# Side-chain swaps in a minibinder against a Streptomyces integration host factor-like protein

The target was an integration host factor-like helix-two turn-helix domain-containing protein from an unclassified Streptomyces.

Target sequence: MAMPVLTPAQRAEARRKAAAVRKERGELMAALKTGSLPLAALLERDDAVVGRIRLRRLVESLPGIGSVRAERLLAKLDISETRRIQGLGPNQRARLLALSPVRNGNRSGSVSLTGVGSR

Starting binder, 67 residues: SPKSFPEQWADLAEEADELIRDIKSEELRREAMSHFEDFLRNPRGSEAEQLETLENFLLTAIAFLQQ

In silico complex, binder last:
Amino acid sequence: MAMPVLTPAQRAEARRKAAAVRKERGELMAALKTGSLPLAALLERDDAVVGRIRLRRLVESLPGIGSVRAERLLAKLDISETRRIQGLGPNQRARLLALSPVRNGNRSGSVSLTGVGSR
Amino acid sequence: SPKSFPEQWADLAEEADELIRDIKSEELRREAMSHFEDFLRNPRGSEAEQLETLENFLLTAIAFLQQ
């Protein structure tokens, strides 16, 4: 069968939709990299924008983790680099969350004691 | 920084694969996936033509999802 021919309007609409998804994913990955979005918060989303993100890309976006370390971490966790967020089981989610300091949301100074208790 | 050809190729192929699998019509999904897999198995054309072909798969899948 020949591929369907899209009208110029259909093509433009499809291109805009693709660009919007790419932009949102890029913003989420940047927020992970800076630490402004905790990994746990990202993983609570149950939609295709987040669910179809490959784990290699996700792990590379964690603070302080580059491509080489991401590859090694996924190998140690025995999770395929092509696995998507939506394909994670509960144990794999827990192990992935352990790579990220999820509890930093309390950094805002709600505990104003002396500097004792540094981890 | 600009993506290399292999990175662009892989990104488009991954996105097209995701969207084709979400096509609700089983008949359209099977047919689209068959053509897509044939291309992945034996890509043809220049680098620019291959990227254009991958984008066409992606855009066509998006158009089917809007119906």

The site combined a mostly nonpolar N-terminal stretch (target M1 to L6), a helix with alanines set among basic residues, and an arginine patch (target R52, R54 and R84). Binder helix 3 lay against the target helix and shared the N-terminal stretch with helix 2, while the acidic side of helix 1 faced target R22 and the patch.

All structures and binding changes here were computed by a model, and none was measured. Each step started from the best design so far, and swaps refer to binder positions.

## Step 1: L12N

L12N came out about level in the prediction and was not kept. On helix 1, the leucine had only grazed target R22, and asparagine found no lasting partner. There was apparently little to lose here.

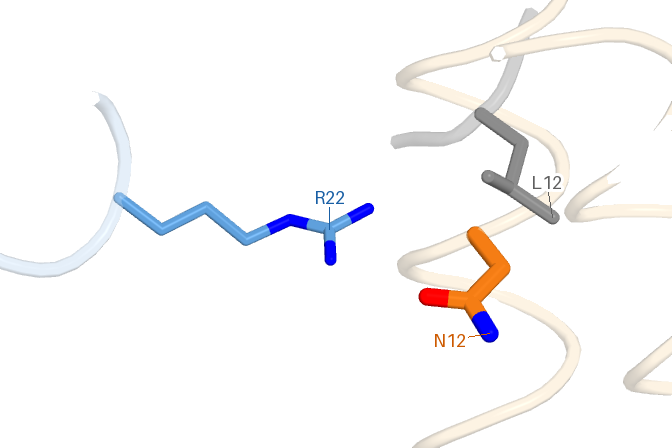
L12N beside target R22, with the old side chain in gray, the new one in orange and the target in blue. In every panel, a dashed line is a polar contact in that particular model; only those that persist from model to model count as bonds in the text.

## Step 2: E31L

The predicted effect of E31L was positive, and it was carried forward. The helix 2 glutamate had made no consistent contact, whereas leucine settled against target M1 and M3. Binder H35 also gained packing on target M3. Methionines are flexible and nonpolar, so they probably suited leucine better than a carboxylate that prefers water.

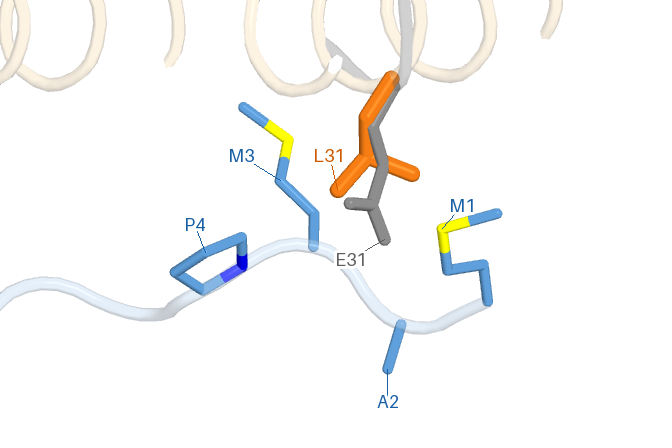
E31L with target M1, A2, M3 and P4, the old binder superimposed on the new pose.

## Step 3: E15D+L59F

E15D+L59F came out far behind in the prediction, and both were dropped. Binder E15 on helix 1 had formed a salt bridge with target R22, and L59 on helix 3 had rested on target A14 and R15. The variant could not be placed reliably. Aspartate's shorter reach or phenylalanine's bulk might be responsible, but their effects could not be separated.

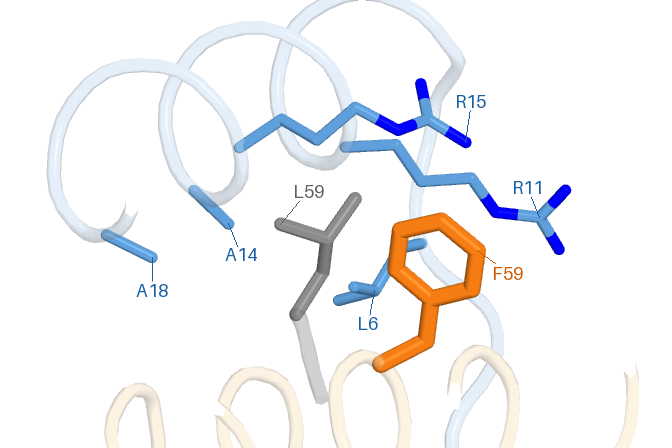
L59F with target L6, R11, A14, R15 and A18.

## Step 4: L65G

L65G had a positive predicted effect and joined the best design so far. Near the end of helix 3, leucine had brushed target R52, while glycine held no contact. Binder F64 picked up target L6 as binder A63 lost it, and binder Q66 lost a hydrogen bond to target K17. The helix end may have resettled, but these contacts do not clearly explain the gain.

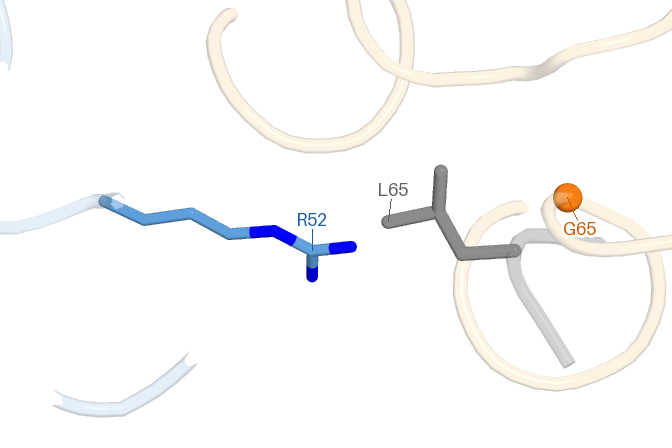
L65G beside target R52.

## Step 5: N56H

N56H left the prediction essentially unchanged, so asparagine stayed. This helix 3 position gave up a hydrogen bond to target R11 and laid its new ring against target L6. One interaction plausibly compensated for the other.

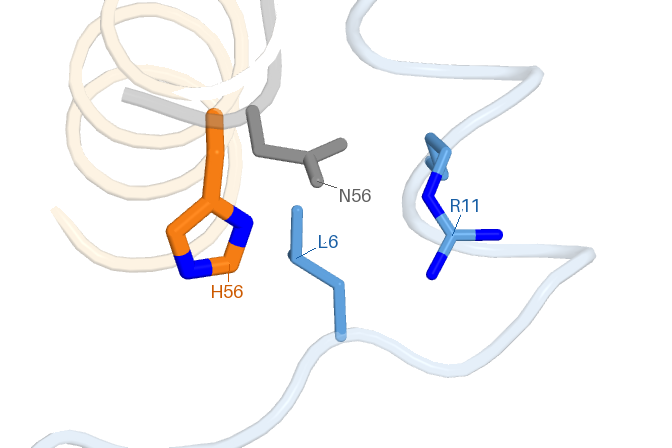
N56H with target L6 and R11.

## Step 6: L28P

With L28P the predicted effect was strongly negative, and the swap was discarded. The helix 2 leucine had leaned on target P4, a contact proline did not maintain. Binder L31 also lost target M3, and binder F64 lost target L6, although binder L59 gained target R11. Proline lacks a backbone amide hydrogen, so it may have distorted the helix and disturbed the surrounding packing.

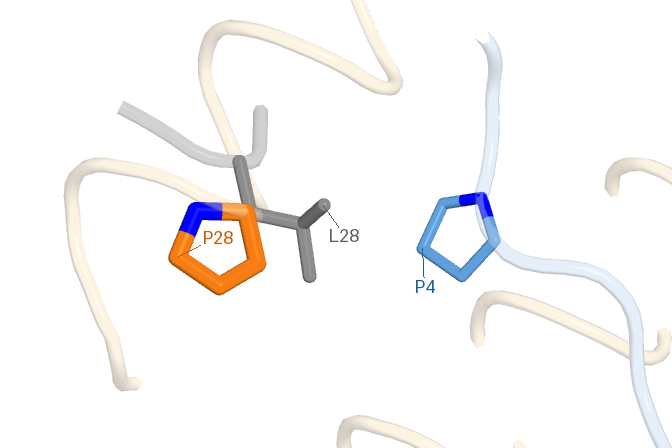
L28P beside target P4.

## Step 7: L12F

L12F was roughly neutral in the prediction and was set aside. Like leucine, the ring only skimmed target R22. Binder E27 and L28 gained contact with target M1, without evident benefit. Since both a polar and an aromatic residue were tolerated, position 12 looked peripheral.

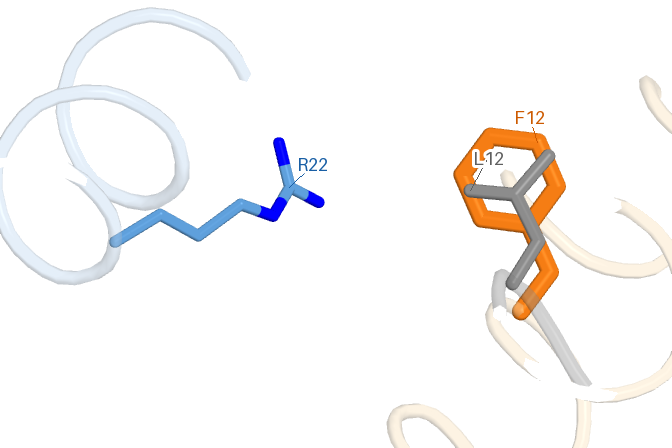
L12F beside target R22.

## Step 8: F64D

F64D fell far behind in the prediction and was rejected. The helix 3 phenylalanine had covered target P4 and L6, but aspartate scarcely reached P4. Binder L28 and L31 lost their packing on target P4 and M3, respectively. Helix 1 shifted contacts too, bringing both acidic D17 and basic R21 near target R84. The likely cost was replacing a broad nonpolar surface with a small charged group.

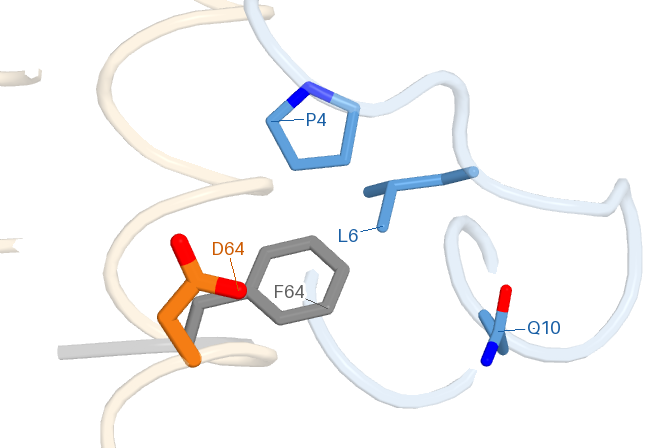
F64D with target P4, L6 and Q10.

## Step 9: I62Y

The predicted effect of I62Y was large and negative, so isoleucine remained. From helix 3 it had fitted against target A14, K17 and A18, and the tyrosine variant gave no trustworthy binding arrangement. Alanines let a partner helix approach closely, which probably left too little room for an aromatic ring.

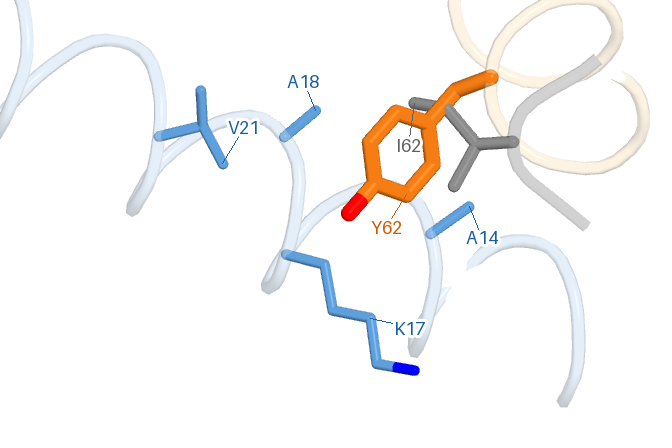
I62Y with target A14, K17, A18 and V21.

## Step 10: L59K

L59K also came out far behind in the prediction and went no further. Leucine had lain over target A14 and R15; with lysine, the binder's placement became uncertain. A positive charge near target R11 and R15 would be expected to repel both, though no dependable structure was available to confirm that.

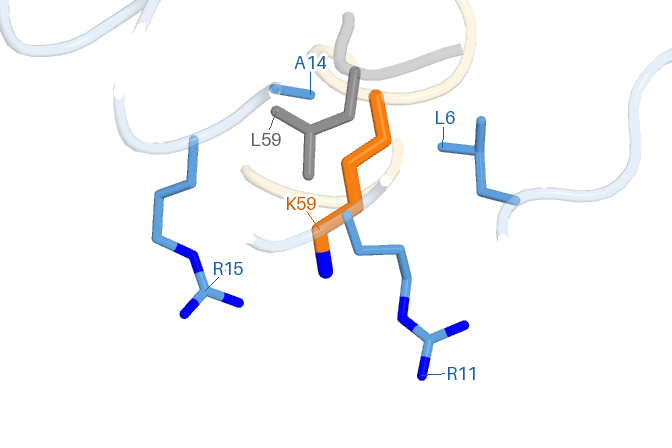
L59K with target L6, R11, A14 and R15.

## Step 11: F64I

F64I had a negative predicted effect and was not adopted. Isoleucine held on to target P4 but lost target L6, which binder A63 took over. The penalty was smaller than with aspartate, suggesting that nonpolar character supplied part of what this position needed and the ring's size or shape supplied more.

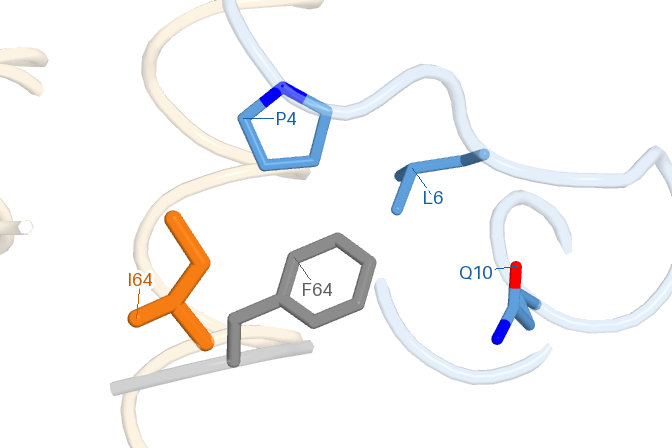
F64I with target P4, L6 and Q10.

## Step 12: N56M+L59I

Together, N56M+L59I landed far behind in the prediction, and neither was retained. The original residues had provided a hydrogen bond to target R11 and packing on target A14 and R15. No reliable complex emerged for the pair. Methionine lacks asparagine's amide, and isoleucine branches closer to the backbone than leucine, so either swap or both could have spoiled the fit.

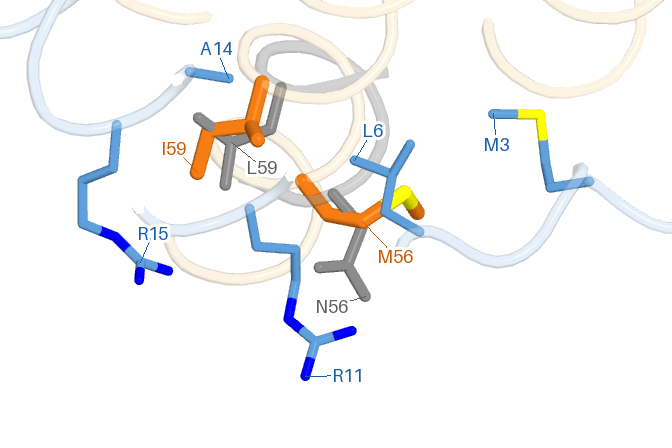
N56M+L59I with target M3, L6, R11, A14 and R15.

## Step 13: E18G

E18G came out ahead in the prediction and was kept. This helix 1 glutamate had bridged to target R84 in the starting design, but by now only lightly touched target R54 and R84. With glycine, the backbone itself hydrogen-bonded to target R84. Removing the side chain may have let the arginine approach, outweighing glycine's usual cost in a helix.

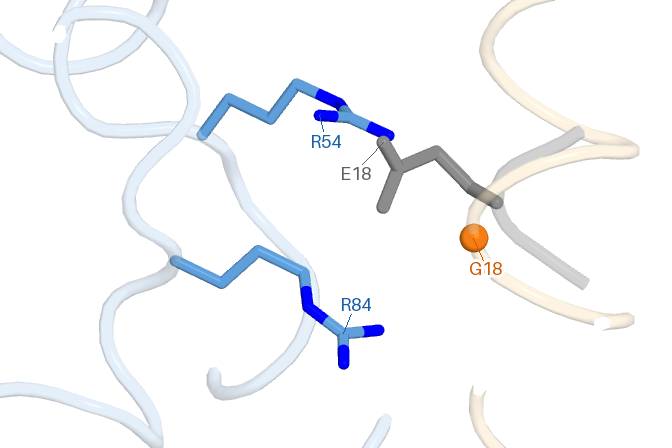
E18G with target R54 and R84.

## Step 14: L19Y

L19Y made no appreciable difference to the prediction and was left out. Tyrosine on helix 1 packed against target R52, which leucine had hardly reached. Other contacts appeared, including a salt bridge from binder D17 to target R84, while binder L28 lost target P4. The added contacts did not translate into better predicted binding.

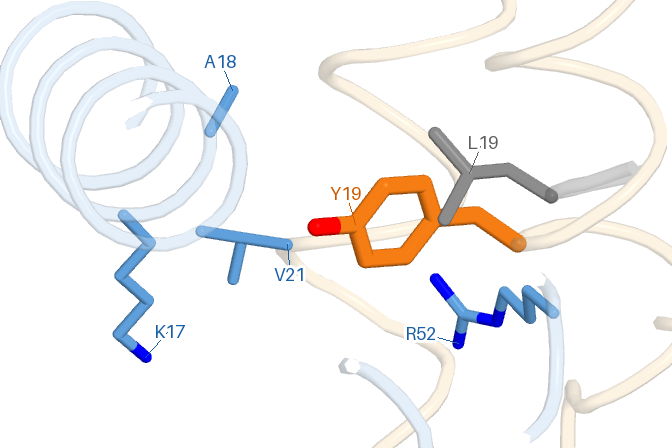
L19Y with target K17, A18, V21 and R52.

## Step 15: L58I+A63V

For L58I+A63V the predicted effect was positive, and both helix 3 swaps were carried forward. Position 58 stayed at the fringe of target A18 and R22. At 63, alanine's faint contact with target L6 and A14 became valine packing on target L6 and Q10.

Elsewhere, binder H35 gained contacts with target M1 and A2, and binder E15 with target R22. Binder E14 lost its salt bridge to target R54, and binder L28 and F64 lost target P4 and L6, respectively. Valine filling a gap is a plausible explanation, but neither swap was tested alone.

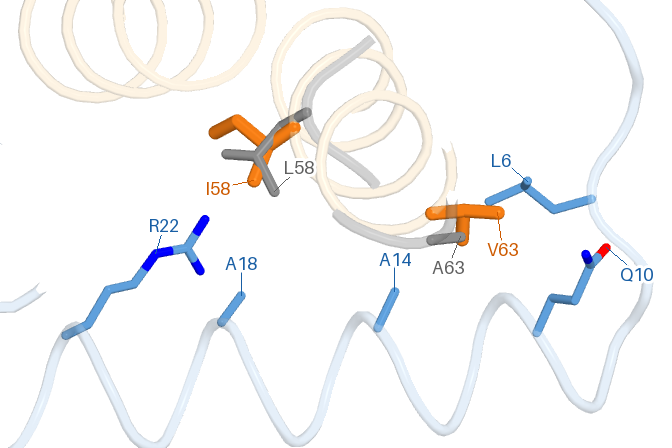
L58I+A63V with target L6, Q10, A14, A18 and R22.

## Step 16: E14H

E14H came out behind in the prediction, so glutamate stayed on helix 1. It had rested against target R54 and formed a salt bridge with target R57. Histidine kept the packing and added a hydrogen bond to target R54, but lost the bridge. Binder R21 also ended up near the like charge of target R84. Poorer charge matching probably accounted for the decline.

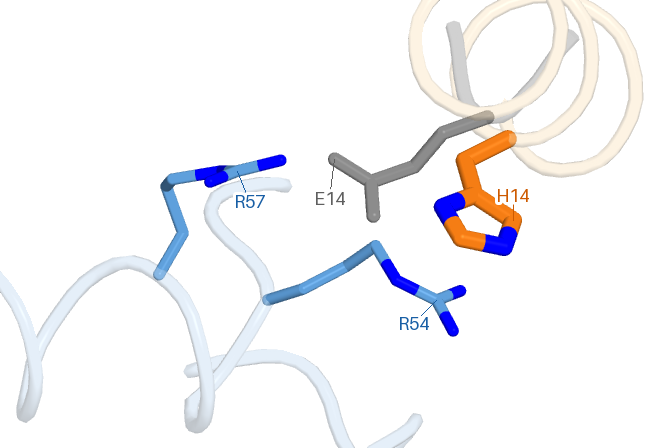
E14H with target R54 and R57.

## Step 17: H35N

The predicted effect of H35N was negligible, and histidine was retained. Asparagine on helix 2 preserved the hydrogen bond to the target M1 backbone and the packing on target M3, but lost target A2. Binder E14 regained its bridge to target R54. Either polar side chain seemed able to serve here.

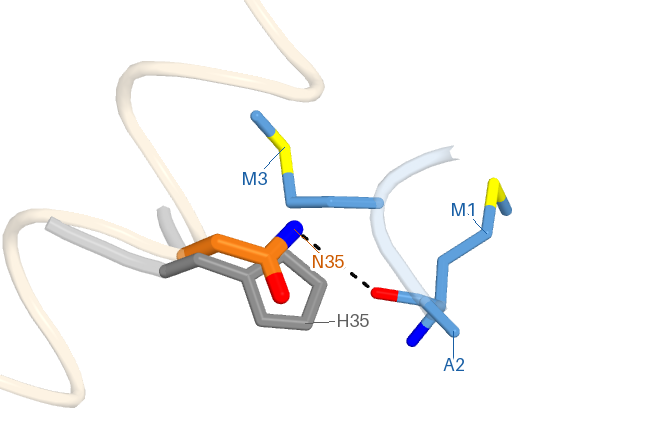
H35N with target M1, A2 and M3.

## Step 18: L59E

L59E finished about even in the prediction and was not taken up. Glutamate kept leucine's packing on target R11, A14 and R15 and added salt bridges to both arginines. Binder E14 also gained a backbone hydrogen bond with target R54. The bridges may have just repaid the cost of partly burying a charge, a compensation that lysine could not offer at this position.

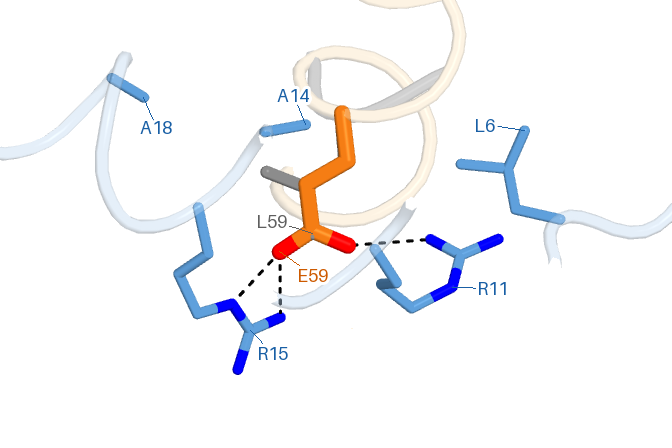
L59E with target L6, R11, A14, R15 and A18.

## The resulting design

The best design overall carried E18G+E31L+L58I+A63V+L65G. It came out far ahead of the start in the prediction, with a confidently modelled interface.

Final sequence: SPKSFPEQWADLAEEADGLIRDIKSEELRRLAMSHFEDFLRNPRGSEAEQLETLENFILTAIVFGQQ

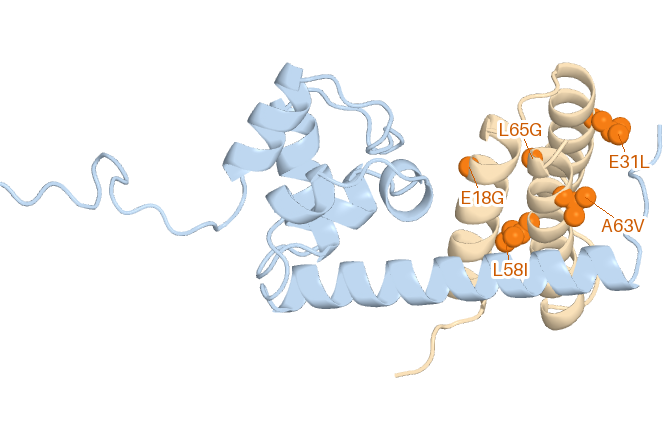
The whole final complex, with the target in pale blue, the binder in pale orange and side chains that differ from the start as orange spheres.

## What this target wants from a binder

Around the target's N-terminal stretch, the predictions favored nonpolar coverage: binder L31 on target M1 and M3, and binder F64 on target M3 and P4. Binder V63 covered target L6 and Q10, though it was only assessed together with I58. Histidine or asparagine at binder position 35 could hydrogen-bond to the target backbone.

Against the target helix, they favored a close fit, with isoleucine at binder position 62 and leucine or glutamate at 59. Toward the arginines they favored an acidic helix 1. In the final model, binder D11 and E14 paired with target R57, E15 with target R22, D17 with target R54, and D22 with target R52 and R84, although only E14 among these was swapped alone. Glycine was preferred at binder positions 18 and 65, where the previous side chains had made little contact, and positions 12, 19 and 56 tolerated the single swaps tried.

The predictions argued against proline at binder position 28, lysine at 59, a bulky tyrosine at 62, a smaller or charged replacement for F64, and loss of the acid at 14. They also strongly disfavored the pairs E15D+L59F and N56M+L59I.